The target is a bacterial archease.

Target sequence: MAAKRGGGRKAPAPSFSLLPHTSEASVRAHGRTWAELHMNAAKGLMALWGLDAGKAQWNEKVSFQSDTPEDLLVVWLEELVYRLSARGEVWAGGRAVEATGRSLALNASWRALGEGERPAREVKAATYHGLKVERAAGLFSATVILDV

Starting binder, a 63-residue minibinder: MKEEEIREYLEFIVRQYQSFKFESNEEMRRFVKVRLQDMAQRFGLSFEEALEEFLEALKERRQ

Here is the predicted structure of the unmutated complex.
Amino acid sequence: MAAKRGGGRKAPAPSFSLLPHTSEASVRAHGRTWAELHMNAAKGLMALWGLDAGKAQWNEKVSFQSDTPEDLLVVWLEELVYRLSARGEVWAGGRAVEATGRSLALNASWRALGEGERPAREVKAATYHGLKVERAAGLFSATVILDV
Amino acid sequence: MKEEEIREYLEFIVRQYQSFKFESNEEMRRFVKVRLQDMAQRFGLSFEEALEEFLEALKERRQ
Repeated sequence: MAAKRGGGRKAPAPSFSLLPHTSEASVRAHGRTWAELHMNAAKGLMALWGLDAGKAQWNEKVSFQSDTPEDLLVVWLEELVYRLSARGEVWAGGRAVEATGRSLALNASWRALGEGERPAREVKAATYHGLKVERAAGLFSATVILDV
Repeated sequence: MKEEEIREYLEFIVRQYQSFKFESNEEMRRFVKVRLQDMAQRFGLSFEEALEEFLEALKERRQ
């Protein structure tokens, strides 16, 4: 029996969406908590790359602190970009241990990029263009434009 | 070793900086500031130390 028959939960917030651009790519993420916002943004980036989490091969505790929520979101996504592009490491999931507007800590799982495995799109950087973390009706939202 | 990790991270940031087409000086300064703040936290550096490393790495790549 499906748990979802128009049930009593509040309207589901979409976890992410990918926005088309002629010369750039973007990820729009939502979350009812800071943790959800950051995790959903990372999932959006993974979807842009067309990479599955796969089986985790190791875990690392990672933490970030920034002056603004926008800076924090960029720093987090830049970790994923750095890991993939410079080290051939793919985010394989993880659970936030702490998340506020200025901090994010998680037990992150990682795996090596497989032989012959390539992202569908190269991402050079996360940018600040138009970036604003907004909260409306209990839902955090942000759109990050990526330099591809 | 830590020096190798710092160099690897710097190379990543410098490549981004040199390839990205900034739309304004404000965008450029924020791009650099936030990445250097993160670098400083990663490696136990002051912001000034991270900035010096970044500027030195930029000089080397221009040659």

All structures described here are computed models of binder and target together, and every binding outcome is a prediction drawn from them, not a measurement.

The first candidate carries F12W. In the starting design, which serves as the initial template, F12 lies in helix 1 against target V81 and Y82. The predicted advantage in binding goes to the template. W12 keeps both neighbors and reaches target S85, but binder E8 loses its packing against target Y82, and contacts shift elsewhere too. The larger indole ring may unsettle the fit around it.

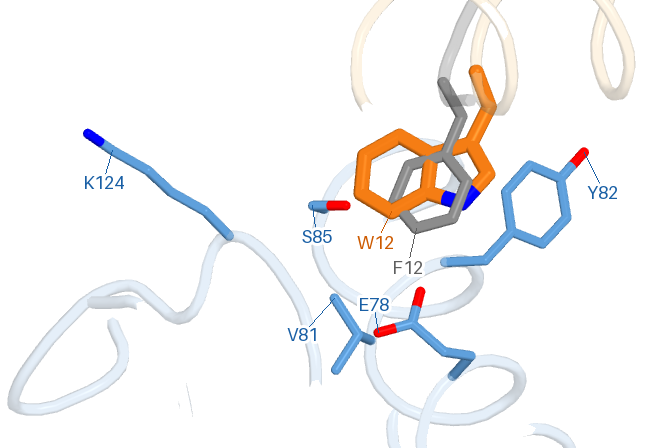
F12W near target V81, Y82 and S85, with the old side chain in gray, the new one in orange and target residues in blue. The close-ups each come from a single predicted structure, whose polar contacts are dashed; the description keeps to bonds found in a majority of the models.

R30F+V34P alters helix 2, where R30 forms a salt bridge with target D71 and rests on target Y128, and V34 touches both. Predicted binding suffers greatly. F30 retains only Y128, while P34 keeps the contacts of valine. The lost charge pair and a proline that interrupts helical hydrogen bonding are both plausible causes.

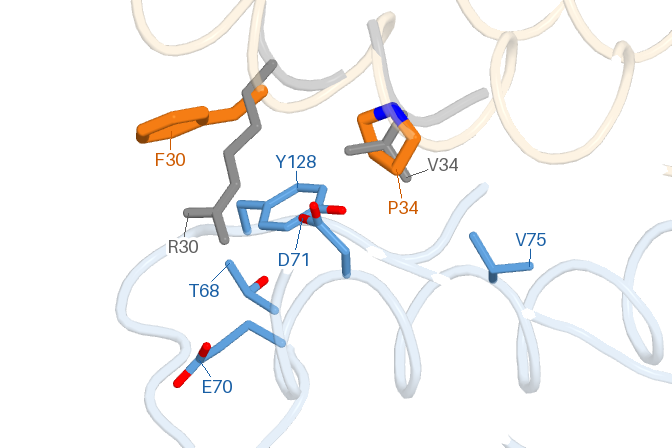
R30F+V34P with target D71, V75 and Y128.

R35F replaces a helix 2 arginine that lies along target E78, pairs with its charge and hydrogen-bonds to the backbone of target A126. Judged against the template, it confers much weaker predicted binding. F35 finds no lasting contact with the target. A phenyl ring offers neither charge nor hydrogen-bond donors, so this single substitution suggests that the arginine is a polar anchor.

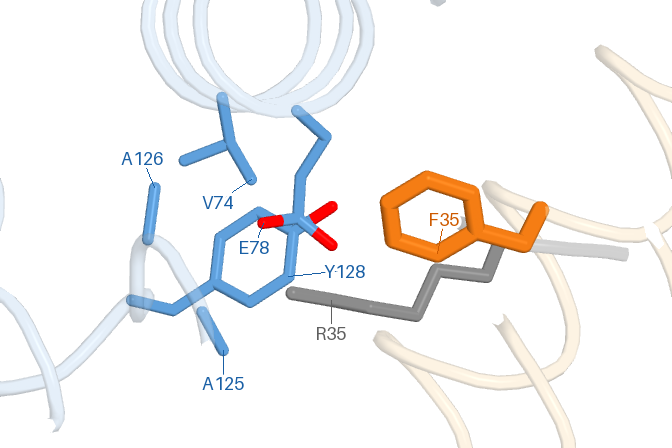
R35F with target E78, A125 and A126.

E8N+Y9L+R35V+R42Y spans helices 1 and 2. Binder E8 and Y9 contact target Y82, and E8, R35 and R42 form salt bridges with target R87, E78 and E79, respectively. The prediction strongly favors the template. The candidate cannot be placed reliably on the target, so its contacts are unknown. Removing R35 may suffice to explain this, although the other substitutions could contribute.

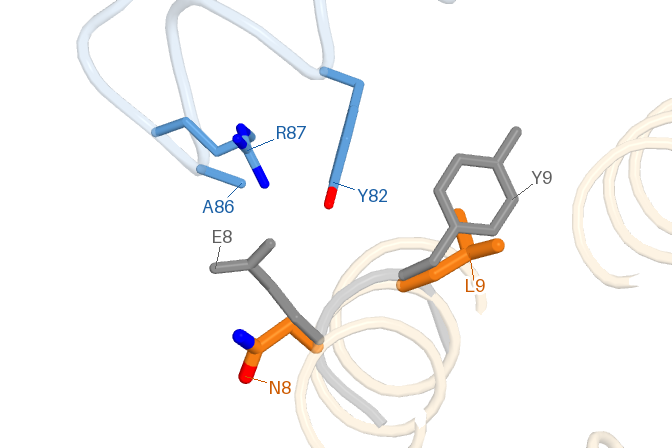
E8N and Y9L, superposed on the template pose, with target Y82, A86 and R87.

In Q16I+R30Y+R35E+D38L, the outgoing Q16 hydrogen-bonds to target E78 and the K124 backbone and touches A125. Binder R30 and R35 pair with target D71 and E78, and D38 lies against target V75. Modeled binding falls sharply, and no trustworthy arrangement of the complex emerges. Trading two arginines for a tyrosine and a glutamate probably suits this acidic surface poorly, though no substitution is isolated.

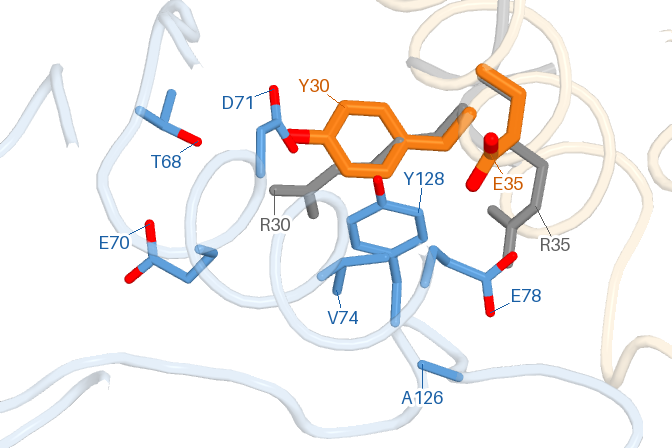
R30Y and R35E, superposed on the template pose, with target D71, E78, A126 and Y128.

F12K+E27Y+R35W+R42N removes the ring beside target V81 and Y82, a glutamate that grazes target H129, and the arginines paired with target E78 and E79. Relative to the template, expected binding is greatly diminished. The position of the binder is again uncertain. Lost salt bridges and a charge introduced at a nonpolar contact could each be responsible.

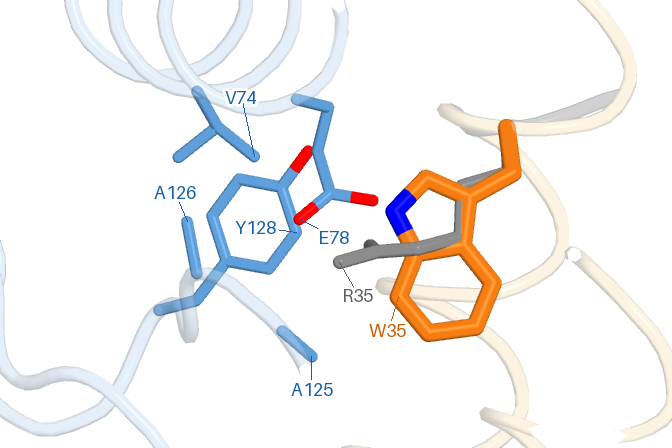
R35W, superposed on the template pose, with target E78, A126 and Y128.

Y9F removes the hydroxyl from a helix 1 tyrosine that sits against target Y82. Here the predicted advantage goes to the candidate, which becomes the template. F9 keeps the same partner, so the contacts do not explain the gain. One possibility is that the ring does the useful work, while the hydroxyl is costly to shield from water.

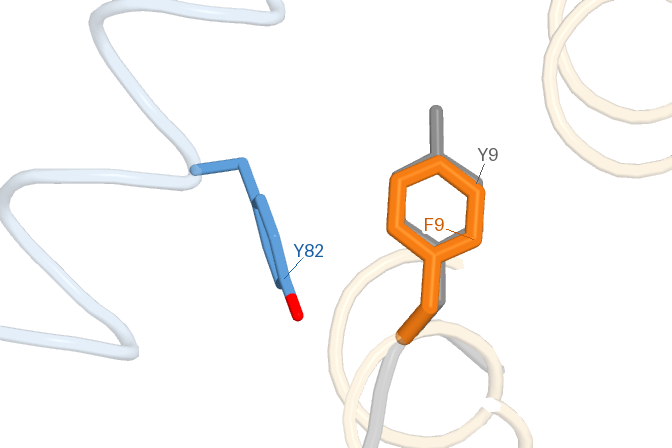
Y9F with target Y82.

F9T puts a small, β-branched residue in place of that ring beside target Y82. Predicted binding suffers heavily, and the model settles on no dependable binding mode. Threonine presumably cannot cover the tyrosine as an aromatic ring does, and it is also less favorable in a helix.

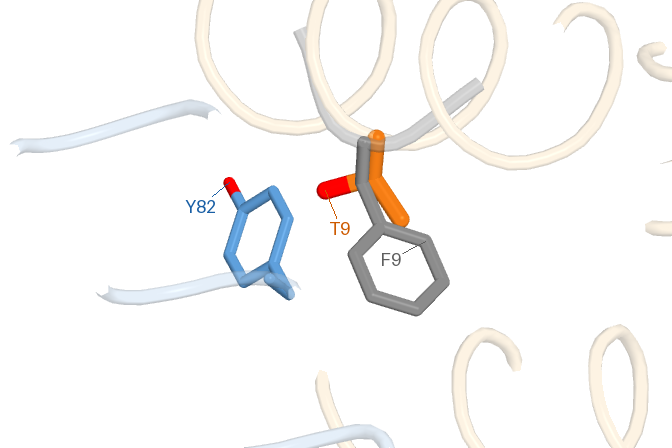
F9T, superposed on the template pose, with target Y82.

E8L+F12M changes neighboring turns of helix 1. E8 hydrogen-bonds to target Y82, pairs with target R87 and lies against both, while F12 covers target V81 and Y82. Judged against the template, the pair confers far weaker predicted binding. L8 touches only target A86, and M12 keeps the partners of phenylalanine. Farther away, binder F20 leaves target D147 and binder R35 loses its bond to the target A126 backbone. Changing both residues may shift how the whole binder sits.

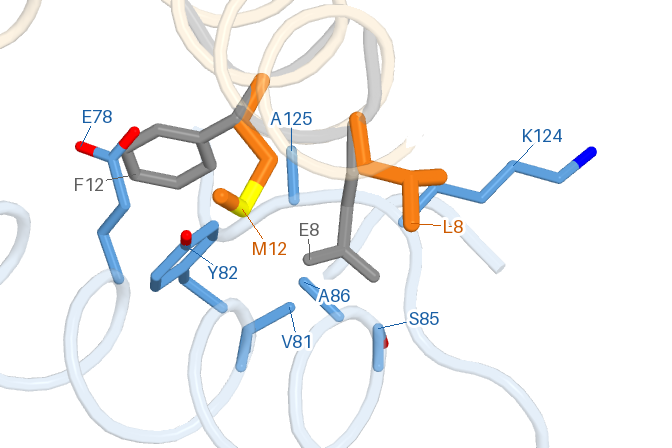
E8L+F12M with target V81, Y82 and A86, the earlier binder superposed on the new pose.

E5D+F20H involves a helix 1 glutamate that only brushes target Y82 and a loop phenylalanine resting on target T127 and D147. The prediction favors the candidate, and both substitutions enter the template. D5 is in marginal contact with target Y82 and R87. H20 gives up T127 but stays against D147 and now hydrogen-bonds to it. An imidazole plausibly suits a carboxylate better than a phenyl ring does, although a contribution from D5 cannot be excluded.

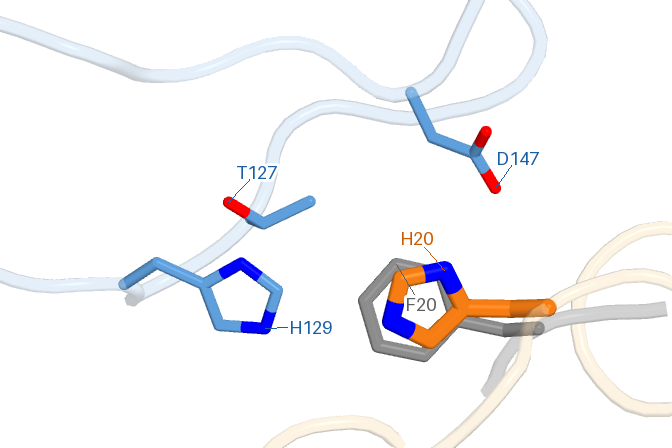
F20H with target T127, H129 and D147.

V32A+D38A shortens two helix 2 residues: V32, which has no persistent target contact, and D38, which lies against target V75. Predicted binding is essentially unaffected, and the template is kept. A32 remains off the interface, A38 only skims V75, and binder R42 comes close to the like-charged target R83. The aspartate appears dispensable.

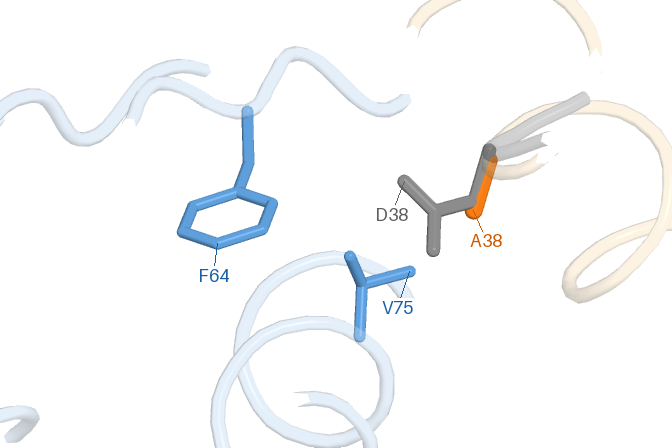
D38A with target F64 and V75.

F12L exchanges the ring against target V81 and Y82 for a branched aliphatic side chain. Compared with the template, it confers diminished predicted binding. L12 keeps Y82 but loses V81, and a salt bridge that the template now makes between binder K33 and target D67 disappears. With tryptophan also disfavored, shape seems to matter here beyond hydrophobicity alone.

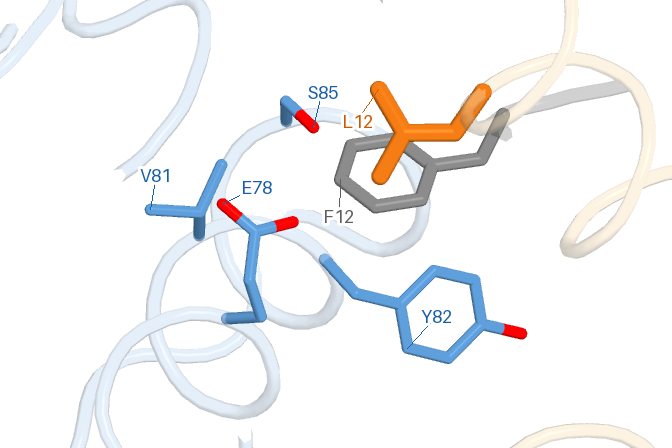
F12L with target V81, Y82 and S85.

F9M+F12N+Q16S+F31L replaces both rings on target Y82, the glutamine bonded to target E78 and the K124 backbone, and a helix 2 ring against target A125. The template holds a large predicted advantage. M9 and N12 still touch Y82, but V81 is uncovered, S16 loses the hydrogen bonds, and L31 contacts target E78 and Y128 instead of A125. The binder's K33 salt bridge is also lost. Smaller side chains probably thin the interface in several places at once.

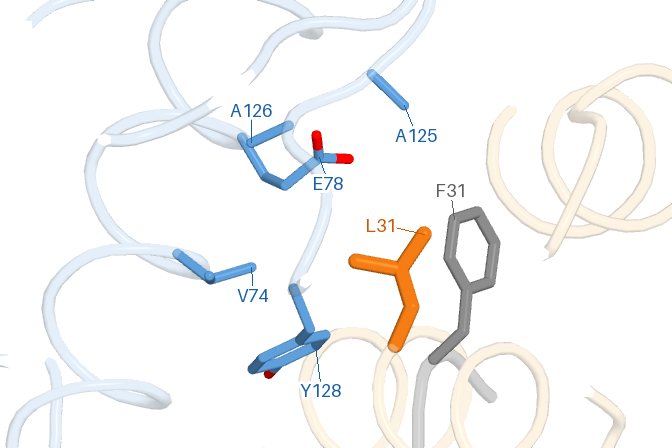
F31L with target E78, A125 and Y128.

E8L+K33R alters the glutamate bonded to target Y82 and R87 and the lysine paired with target D67. Modeled binding is about the same, so neither substitution is retained. L8 trades the polar contacts for packing against target A86, while R33 bridges to both D67 and D71 of the target. The two effects may offset each other, or both may be small. Evidently E8L does not always bring the large loss seen when it accompanies F12M.

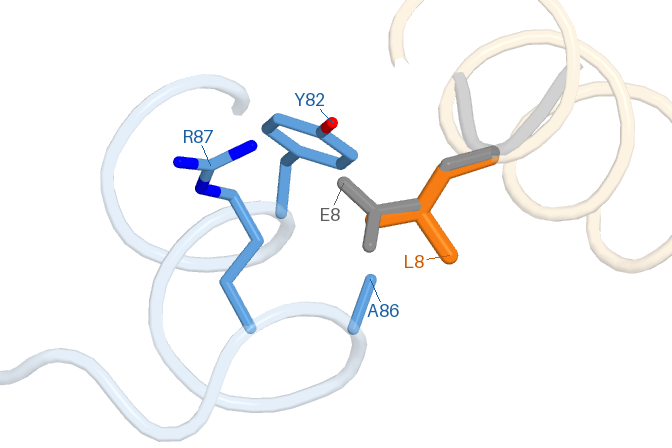
E8L with target Y82, A86 and R87.

E8N+F12M+E27I+D38N changes the residues that contact target Y82 and R87 (E8), V81 and Y82 (F12) and V75 (D38), along with E27, which now has no stable contact. Judged against the template, the set confers no appreciable change in predicted binding and is not carried forward. N8 and M12 touch only Y82, I27 grazes target Y128, and N38 stays on V75. Binder D5 gains hydrogen bonds and packing with Y82, perhaps compensating for these reduced contacts and for the lost K33 salt bridge. Methionine at 12 is thus tolerated in some settings.

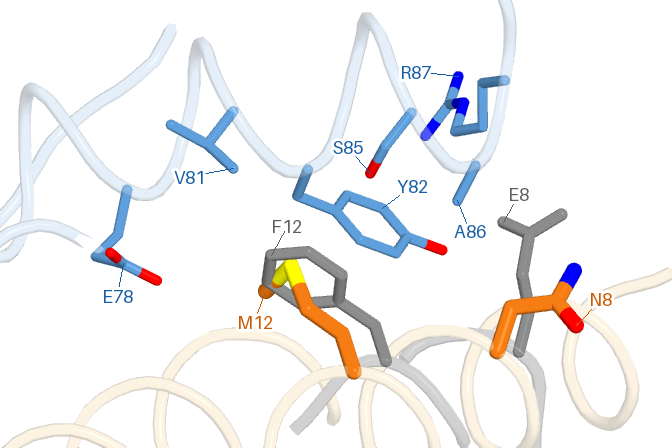
E8N and F12M with target V81, Y82 and R87.

M1S+E8L+D38A+E53M combines changes at two residues away from the interface, the N-terminal M1 and E53 in helix 3, with changes at E8, bonded to target Y82 and R87, and D38, beside target V75. The predicted advantage lies with the candidate, and all four substitutions pass into the template. L8 rests on target A86, A38 skims V75, and S1 and M53 remain out of contact. Binder R42 now lies against target Y82, though also near R83. Fewer acidic residues may suit this largely acidic site, and leucine and alanine both favor helices. However, E8L and D38A each appeared earlier without a gain, so the cause is unresolved.

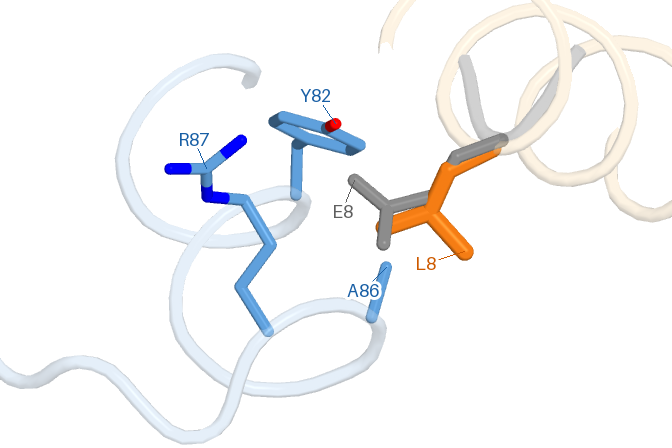
E8L with target Y82, A86 and R87.

F9P+R30F+K33N+R42A removes the ring at position 9 from target Y82, together with the basic residues paired with target D71, D67 and E79. Predicted binding suffers severely, and the complex has no well-defined geometry. A proline within helix 1 and the loss of charge pairing along helix 2 are both likely liabilities.

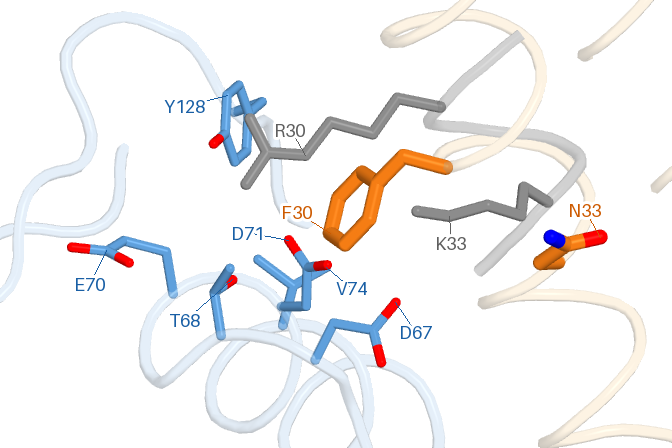
R30F and K33N, superposed on the template pose, with target D67, D71 and Y128.

A38L enlarges the alanine that lightly contacts target V75. Judged against the template, it confers weaker predicted binding and is not adopted. L38 reaches target F64 and E78, so added contact is not necessarily a benefit. Its nonpolar bulk may crowd E78, the partner of binder Q16 and R35, in a way that the smaller alanine, aspartate and asparagine do not.

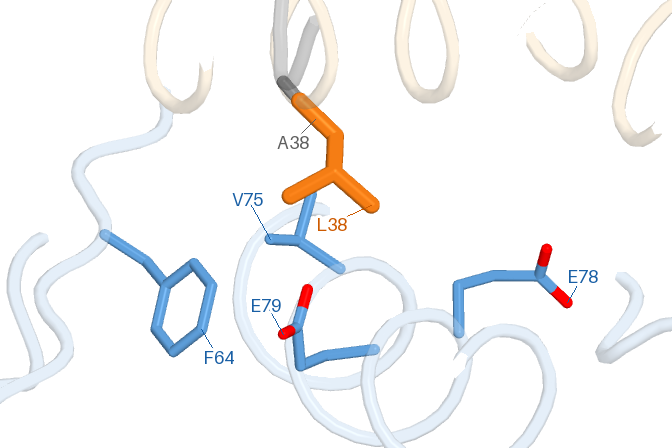
A38L with target F64, V75, E78 and E79.

The best design overall is the last template, which differs from the start by M1S+E5D+E8L+Y9F+F20H+D38A+E53M. Its interface is modeled with confidence, and its predicted binding is far better than that of the starting design.

Final binder: SKEEDIRLFLEFIVRQYQSHKFESNEEMRRFVKVRLQAMAQRFGLSFEEALEMFLEALKERRQ

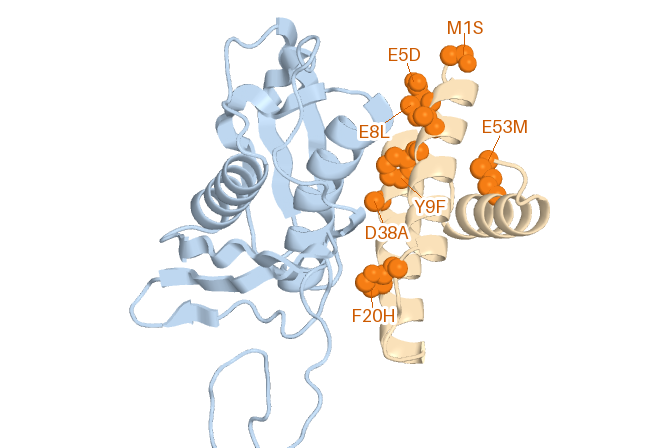
The final complex, with the target in pale blue, the binder in pale orange and side chains that differ from the start as orange spheres.

For this target, the predictions favor aromatic packing from helix 1 combined with basic residues along helix 2. Single substitutions support phenylalanine at binder positions 9 and 12, against target Y82 and V81, and arginine at 35, engaging target E78 and the A126 backbone. Binder R30, K33 and R42 pair with target D71, D67 and E79, and Q16 bonds to target E78 and the K124 backbone, though these were changed only in combinations. Binder F31 and V34 add packing against target A125 and Y128, and Q41, never varied, bonds to the target Q65 backbone.

The predictions also appear to favor a hydrogen-bonding side chain such as histidine at binder position 20, facing target D147, and a small one at 38. Position 8 can do without its salt bridge, with leucine resting on target A86. They disfavor threonine at 9, tryptophan or leucine at 12, leucine at 38 and every tested replacement of R35, as well as combinations that put proline in the interface helices or strip basic residues from helix 2.